# Fitting a nanobody to a helical face of MoaE

How do you cover a hydrophobic patch when charged side chains crowd around it? Burying nonpolar surface is favourable, but taking water away from a charge costs energy unless the binder offers a partner. That is the problem at this site on the molybdenum cofactor biosynthesis protein MoaE from Vulcanimicrobiota bacterium, where phenylalanine, methionine and alanines lie among acidic residues and arginines.

Target sequence: MICEIVREAIDVRAIEASVLAPSCGGIVSFCGVVRERADDGREVEGLYYEAHEGMARASFMAIAEEVRATMPEVRLAIVHRVGALSIGEVAVAVVAAAPHRAEAFAAARFAIDALKERSPIWKQERYCDGERVWVENRCSGERQ

Starting nanobody (VHH): EVQLVESGGGLVQAGGSLRLSCVASGITRDLLYMAWYRQPPGNERDWVATIFDGLTLYADSVKGRFTVSRDNAKNTLYLQMNSLEPEDTATYYCWDLLINIWGQGTLVTVSS

All structures and binding outcomes here are computed rather than measured. Numbering is sequential along each chain and follows no antibody scheme. Each mutant is made from the best design so far, called the reference, which is initially the starting nanobody.

## Y33I

Next to the reference, Y33I is predicted to bind far worse. The binder's Tyr33, in CDR1, rests against target Phe110 and Asp113, hydrogen bonding to Asp113 and to the backbone of Phe110. With isoleucine, no reliable binding arrangement emerges. A short, branched side chain probably cannot replace the ring and its polar tip.

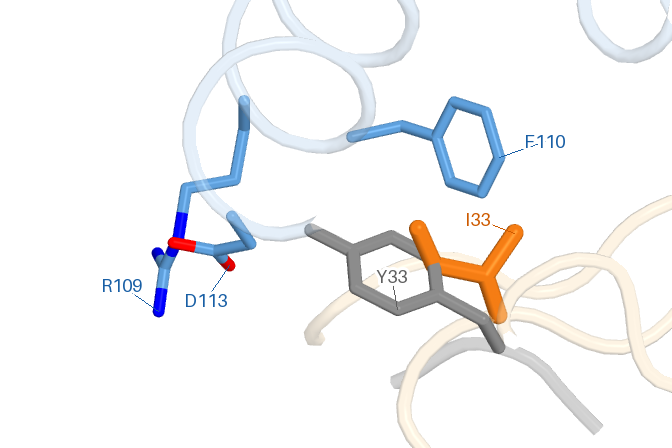
Y33I near target Arg109, Phe110 and Asp113, with the old side chain gray, the new one orange and target residues blue. Throughout, dashed lines are the polar contacts of just the one model drawn; the text follows the consensus of the predictions, so the two can differ.

## R29E

R29E is a probable impairment to binding. This CDR1 position only grazes target Arg143, whether it holds arginine or glutamate. Placing an acid near an arginine looks attractive on paper, but no salt bridge appears, and the contacts do not explain the decline.

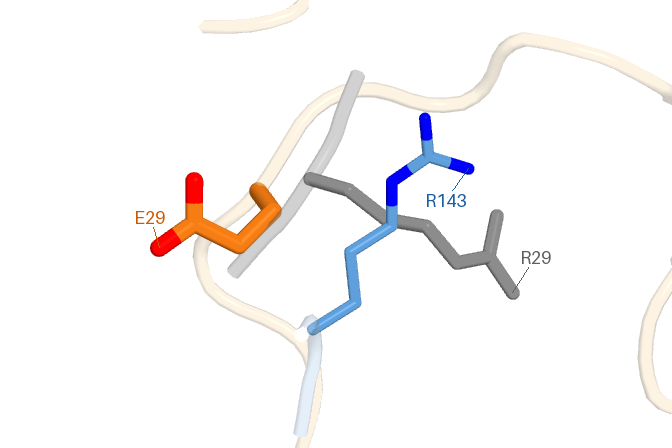
R29E shown with target Arg143.

## D53N

For D53N, the predicted consequence is a large loss in binding. Asp53 in CDR2 touches target Ala106 and forms a salt bridge with target Arg109. Asparagine still touches both but cannot form the ion pair, and the binder's Leu32 also loses contact with that arginine. Because the two side chains are so similar in size, the charge is probably what matters.

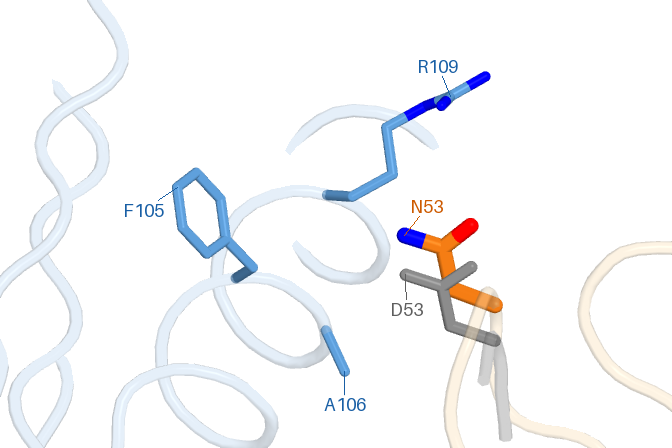
D53N beside target Phe105, Ala106 and Arg109.

## L32I/Y33R/L55V/L97M

Compared with the reference, L32I/Y33R/L55V/L97M is expected to bind far worse. Besides removing Tyr33, it alters three binder leucines: Leu32 against target Arg109, Leu55 against target Met71, Glu103 and Ala106, and Leu97, whose backbone hydrogen bonds to target Arg118. The mutant cannot be placed with confidence, and this result alone cannot divide the blame.

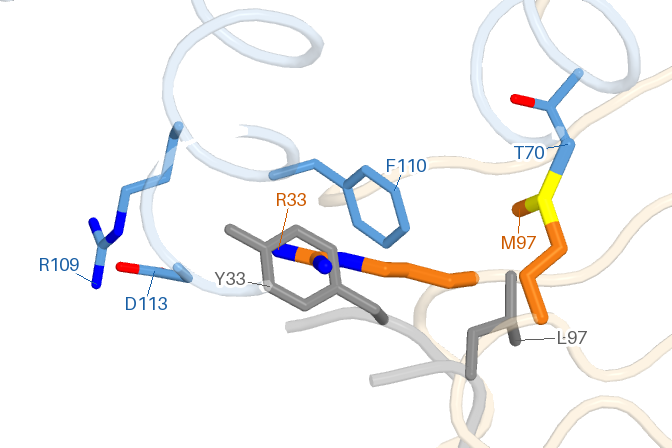
The Y33R and L97M substitutions with target Thr70, Arg109, Phe110 and Asp113.

## Y33R

Y33R alone is a probable severe impairment. No dependable complex emerges, so this substitution could account for the previous result by itself. Arginine might in principle pair with target Asp113, but it apparently cannot reproduce the way tyrosine both hydrogen bonds there and fits against target Phe110.

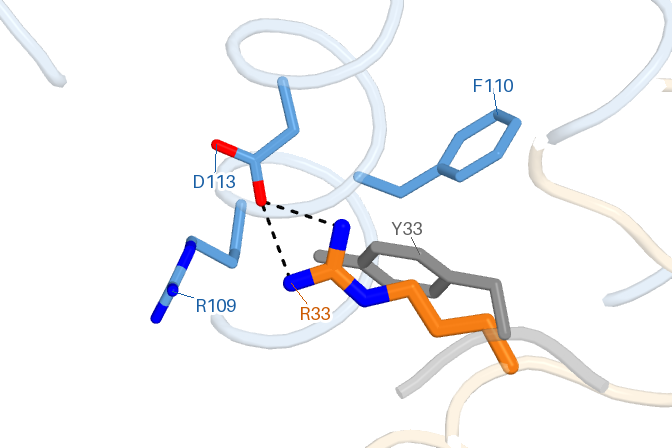
Y33R beside target Arg109, Phe110 and Asp113.

## I99N

The computed effect of I99N on complex formation is a large loss. Ile99 in CDR3 lies against target Glu117, while the asparagine mutant has no trustworthy bound structure. Glutamate has a hydrocarbon stem as well as a charged tip, so an acidic neighbour need not call for a polar partner. Lost nonpolar contact is a plausible cause.

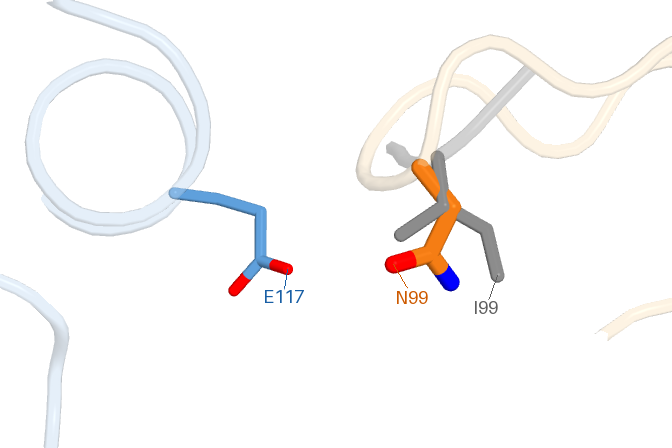
I99N shown with target Glu117.

## Y33F/D53R/L97S/L98N

Against the reference, Y33F/D53R/L97S/L98N is predicted to bind far worse. It removes the binder's Tyr33 hydroxyl and puts a positive charge where Asp53 pairs with target Arg109. It also replaces two CDR3 leucines with polar residues, including Leu98, which covers target Phe110, Asp113 and Ala114. Any of these could hurt, and the modelled complex is too uncertain to say which.

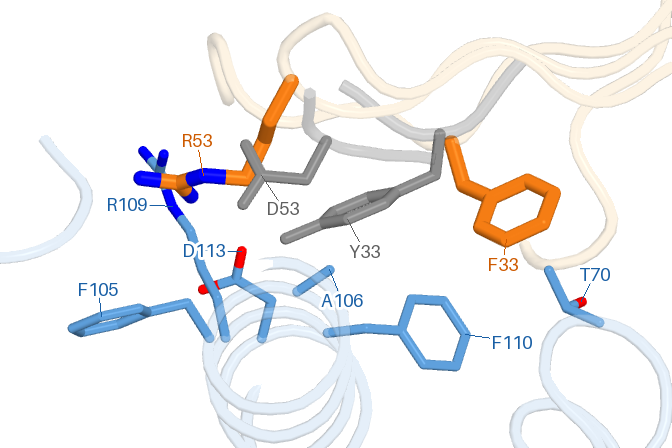
Y33F and D53R laid onto the reference's pose, near target Ala106, Arg109, Phe110 and Asp113.

## L55V

L55V is a probable improvement. Leu55 in CDR2 contacts target Met71, Glu103 and Ala106, whereas valine sits against target Ala102 and Glu103. The shorter side chain may fit more comfortably along this helix, although the contacts alone do not establish why. L55V is carried forward in the new reference.

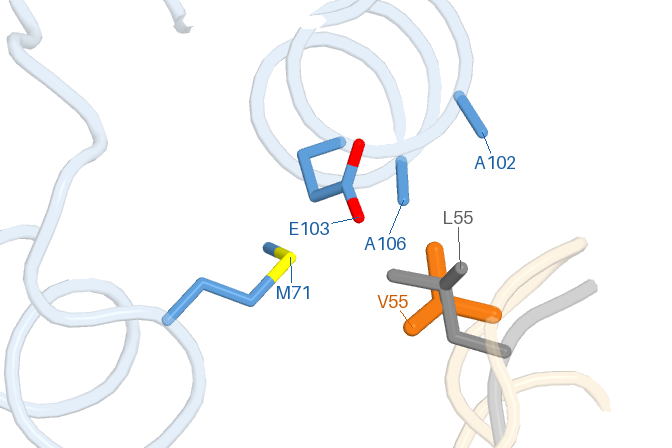
L55V among target Met71, Ala102, Glu103 and Ala106.

## Y33A/D53M/L97I/I99F

For Y33A/D53M/L97I/I99F, the prediction is a large loss in binding. The binder gives up both the Tyr33 side chain and the charge that pairs with target Arg109, while CDR3 changes shape beside target Glu117 and Arg118. No convincing complex results. Earlier mutants make positions 33 and 53 likely suspects, but neither substitution is isolated here.

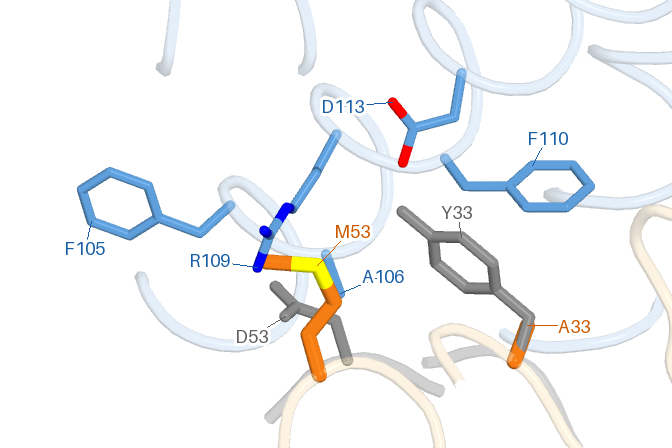
D53M and Y33A laid onto the reference's pose, near target Ala106, Arg109, Phe110 and Asp113.

## N100R

Next to the reference, N100R is predicted to bind better. Asn100 in CDR3 has no consistent contact with the target, and the new arginine lies close to target Arg118. Like charges normally repel, so this contact does not explain the gain. Target Glu66 is nearby and might offer some compensation. N100R joins L55V in the reference.

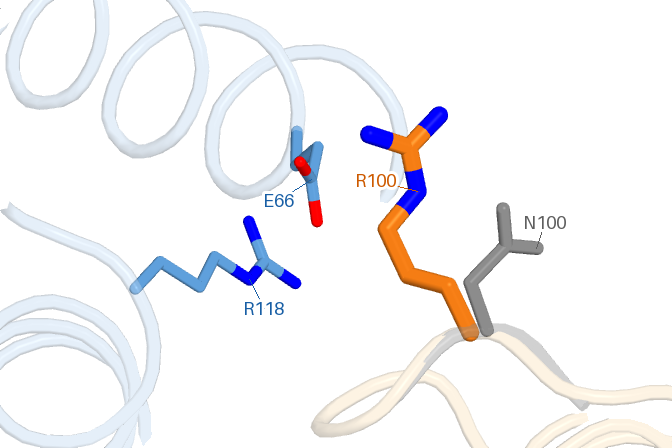
N100R shown with target Glu66 and Arg118.

## L97N

L97N is a probable impairment. The backbone of this CDR3 residue hydrogen bonds to target Arg118 both before and after, so no lost bond accounts for the result. One possibility is that an amide is costly to shield from water here, while leucine is not.

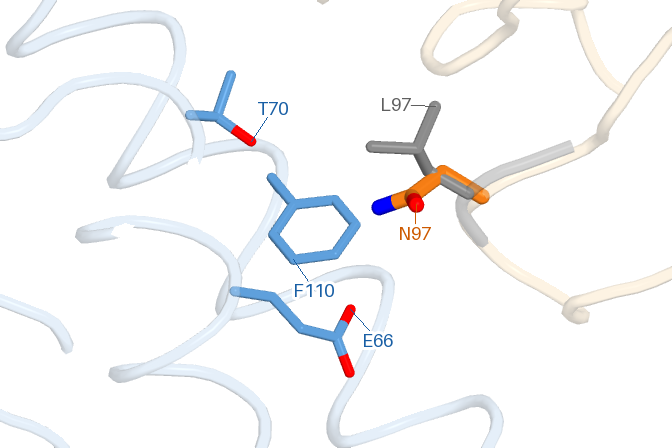
L97N near target Glu66, Thr70 and Phe110.

## T28N

T28N makes essentially no difference to predicted binding. Thr28 in CDR1 has no persistent partner in the reference. Asparagine touches target Gly141 and forms a backbone-to-backbone hydrogen bond with target Arg143, while binder Arg29 gains contact with target Gln144. These residues lie at the target's C-terminal end, where flexibility may make extra contacts worth little. The reference keeps Thr28.

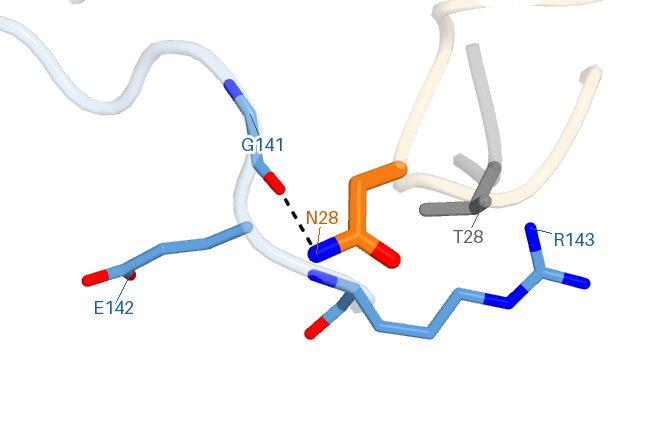
T28N beside target Gly141, Glu142 and Arg143.

## L97I

The L97I mutant is expected to bind about as well as the reference. Isoleucine keeps the backbone hydrogen bond to target Arg118 and adds contact with target Phe110. Together with L97N, this suggests that nonpolar character matters more here than where the side chain branches. The reference is unchanged.

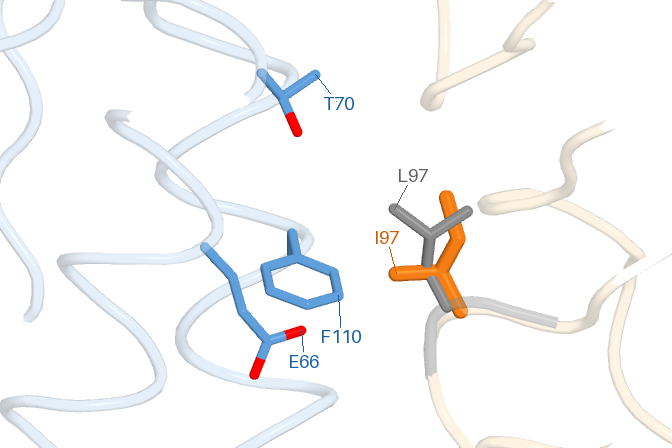
L97I near target Glu66, Thr70 and Phe110.

## F52Y/L97F/L98Y/R100K

F52Y/L97F/L98Y/R100K is a probable severe impairment. In the reference, Phe52 of CDR2 lies against target Thr70, Met71, Ala106 and Phe110, and binder Leu98 against target Asp113 and Ala114. The mutant adds a hydroxyl to the first, turns two leucines into aromatics and swaps the cation near target Arg118. It has no credible bound arrangement. Crowding is plausible, but no single cause can be assigned.

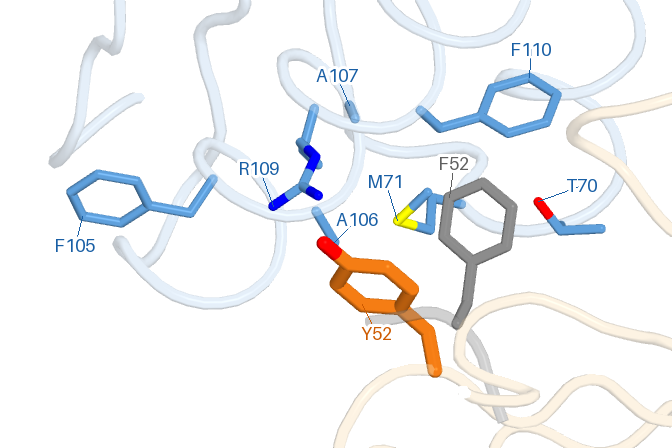
The F52Y substitution among target Thr70, Met71, Ala106 and Phe110.

## L57R

The computed effect of L57R on binding is negligible. Leu57 in CDR2 touches target Thr70, whereas arginine forms salt bridges with target Glu73 and Glu103. The attraction may only just repay the lost packing and the cost of desolvating the charges. The reference stays as it is.

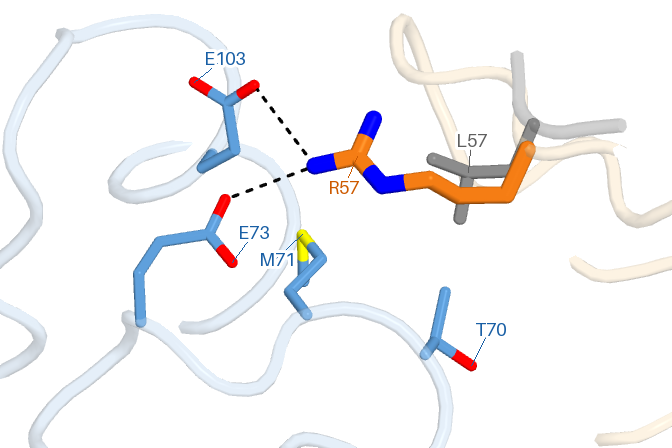
L57R with target Thr70, Met71, Glu73 and Glu103.

## T28D/V55L/L97T/R100K

Compared with the reference, T28D/V55L/L97T/R100K is predicted to bind far worse. Binder Asp28 finds no regular partner, and Leu55 keeps target Ala102 and Glu103 but lacks the Met71 contact that valine makes in the current reference. Binder Thr97 touches target Glu66 and loses the backbone bond to target Arg118. Binder Lys100 forms a salt bridge with that glutamate while staying near the arginine.

Elsewhere, binder Tyr33 loses its bond to the target's Phe110 backbone, and binder Leu57 leaves target Thr70. Such scattered changes suggest a shift of the whole interface, which the new salt bridge does not offset.

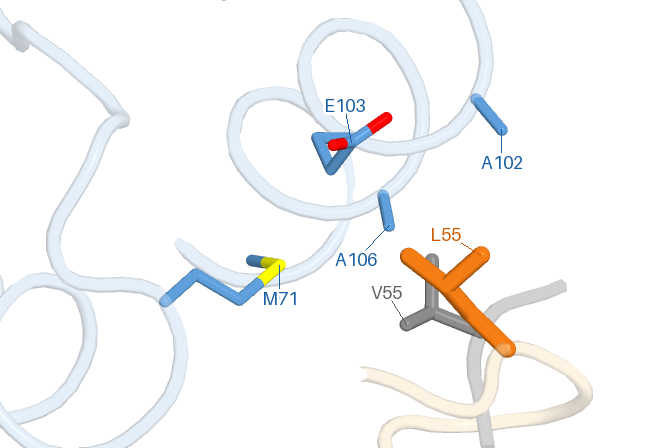
The V55L substitution among target Met71, Ala102, Glu103 and Ala106.

## F52M/G54E/L57R/L97I

F52M/G54E/L57R/L97I is a probable improvement. Binder Met52 keeps contact with target Met71 and Phe110 but gives up Thr70 and Ala106. Binder Arg57 touches target Thr70, hydrogen bonds to its backbone and forms salt bridges with target Glu73 and Glu103. Binder Ile97 adds contact with target Phe110, while Glu54, like the glycine it replaces, has no lasting contact. The binder's Tyr33 loses its bond to the target's Phe110 backbone, so that bond appears dispensable.

L57R and L97I are each neutral alone, so the gain could come from F52M, G54E or the combination. All four are carried forward.

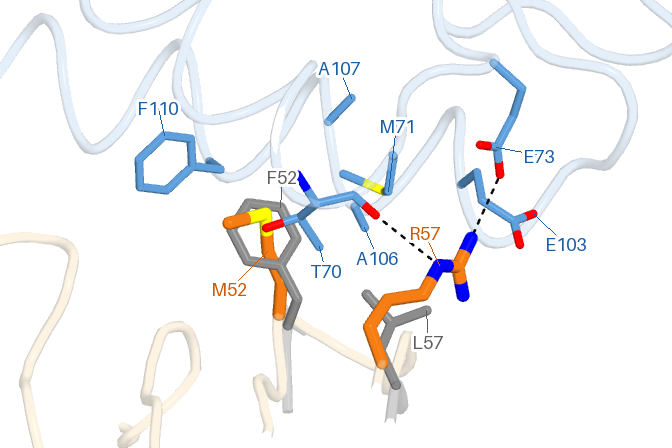
F52M and L57R with target Thr70, Met71, Glu73, Glu103 and Phe110.

## M52V

For M52V, the predicted consequence is a loss in binding. Methionine at this CDR2 position reaches target Met71 and Phe110, whereas valine touches only target Thr70. Phenylalanine also reaches both hydrophobic residues, so valine is probably too short. The reference keeps Met52.

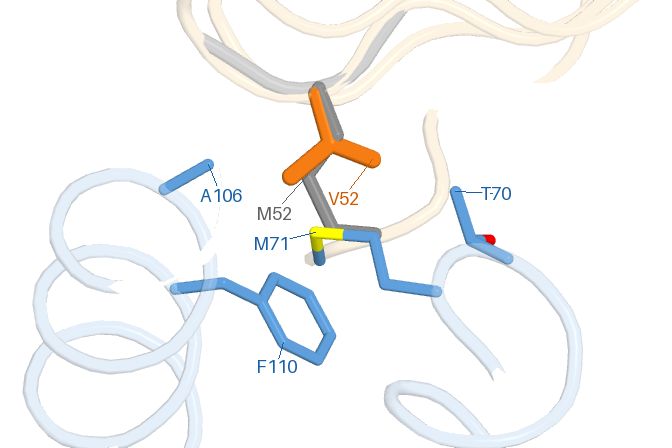
M52V among target Thr70, Met71, Ala106 and Phe110.

## The resulting design

The best design overall carries F52M/G54E/L55V/L57R/L97I/N100R. It is predicted to bind far better than the starting nanobody, and its interface is modelled with confidence.

Final sequence: EVQLVESGGGLVQAGGSLRLSCVASGITRDLLYMAWYRQPPGNERDWVATIMDEVTRYADSVKGRFTVSRDNAKNTLYLQMNSLEPEDTATYYCWDILIRIWGQGTLVTVSS

In this complex, binder Arg100 forms a salt bridge with target Glu66 while remaining near target Arg118, which offers a possible explanation for N100R. Binder Val55 contacts target Met71, Ala102, Glu103 and Ala106, and binder Tyr33 hydrogen bonds to target Asp113 and the backbone of Arg109.

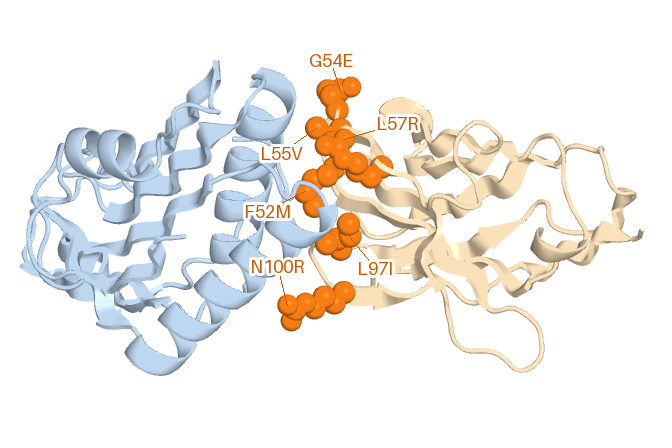
The final complex, with the target pale blue, the binder pale orange and side chains that differ from the start as orange spheres.

## What this target wants from a binder

The predictions favor tyrosine at binder position 33, combining packing with hydrogen bonds around target Phe110 and Asp113, and aspartate at 53 to pair with target Arg109. Around these, they favor nonpolar side chains of suitable size: one at 52 long enough to reach target Met71 and Phe110, a compact valine at 55, leucine or isoleucine at 97, and isoleucine at 99 against target Glu117. The best design also retains Leu98, which is only ever changed alongside other residues, and the backbone bonds from binder positions 97 and 98 to target Arg118.

Arginine is favored at binder position 100, near target Glu66, and accommodated at 57, near target Glu73 and Glu103. The predictions argue against replacing the binder's Tyr33, neutralizing Asp53, reversing the charge of Arg29, shortening position 52 to valine or putting asparagine at 97 or 99. They also advise caution with added contacts, since a new hydrogen bond to the target's tail or new salt bridges to its glutamates can leave predicted binding unchanged.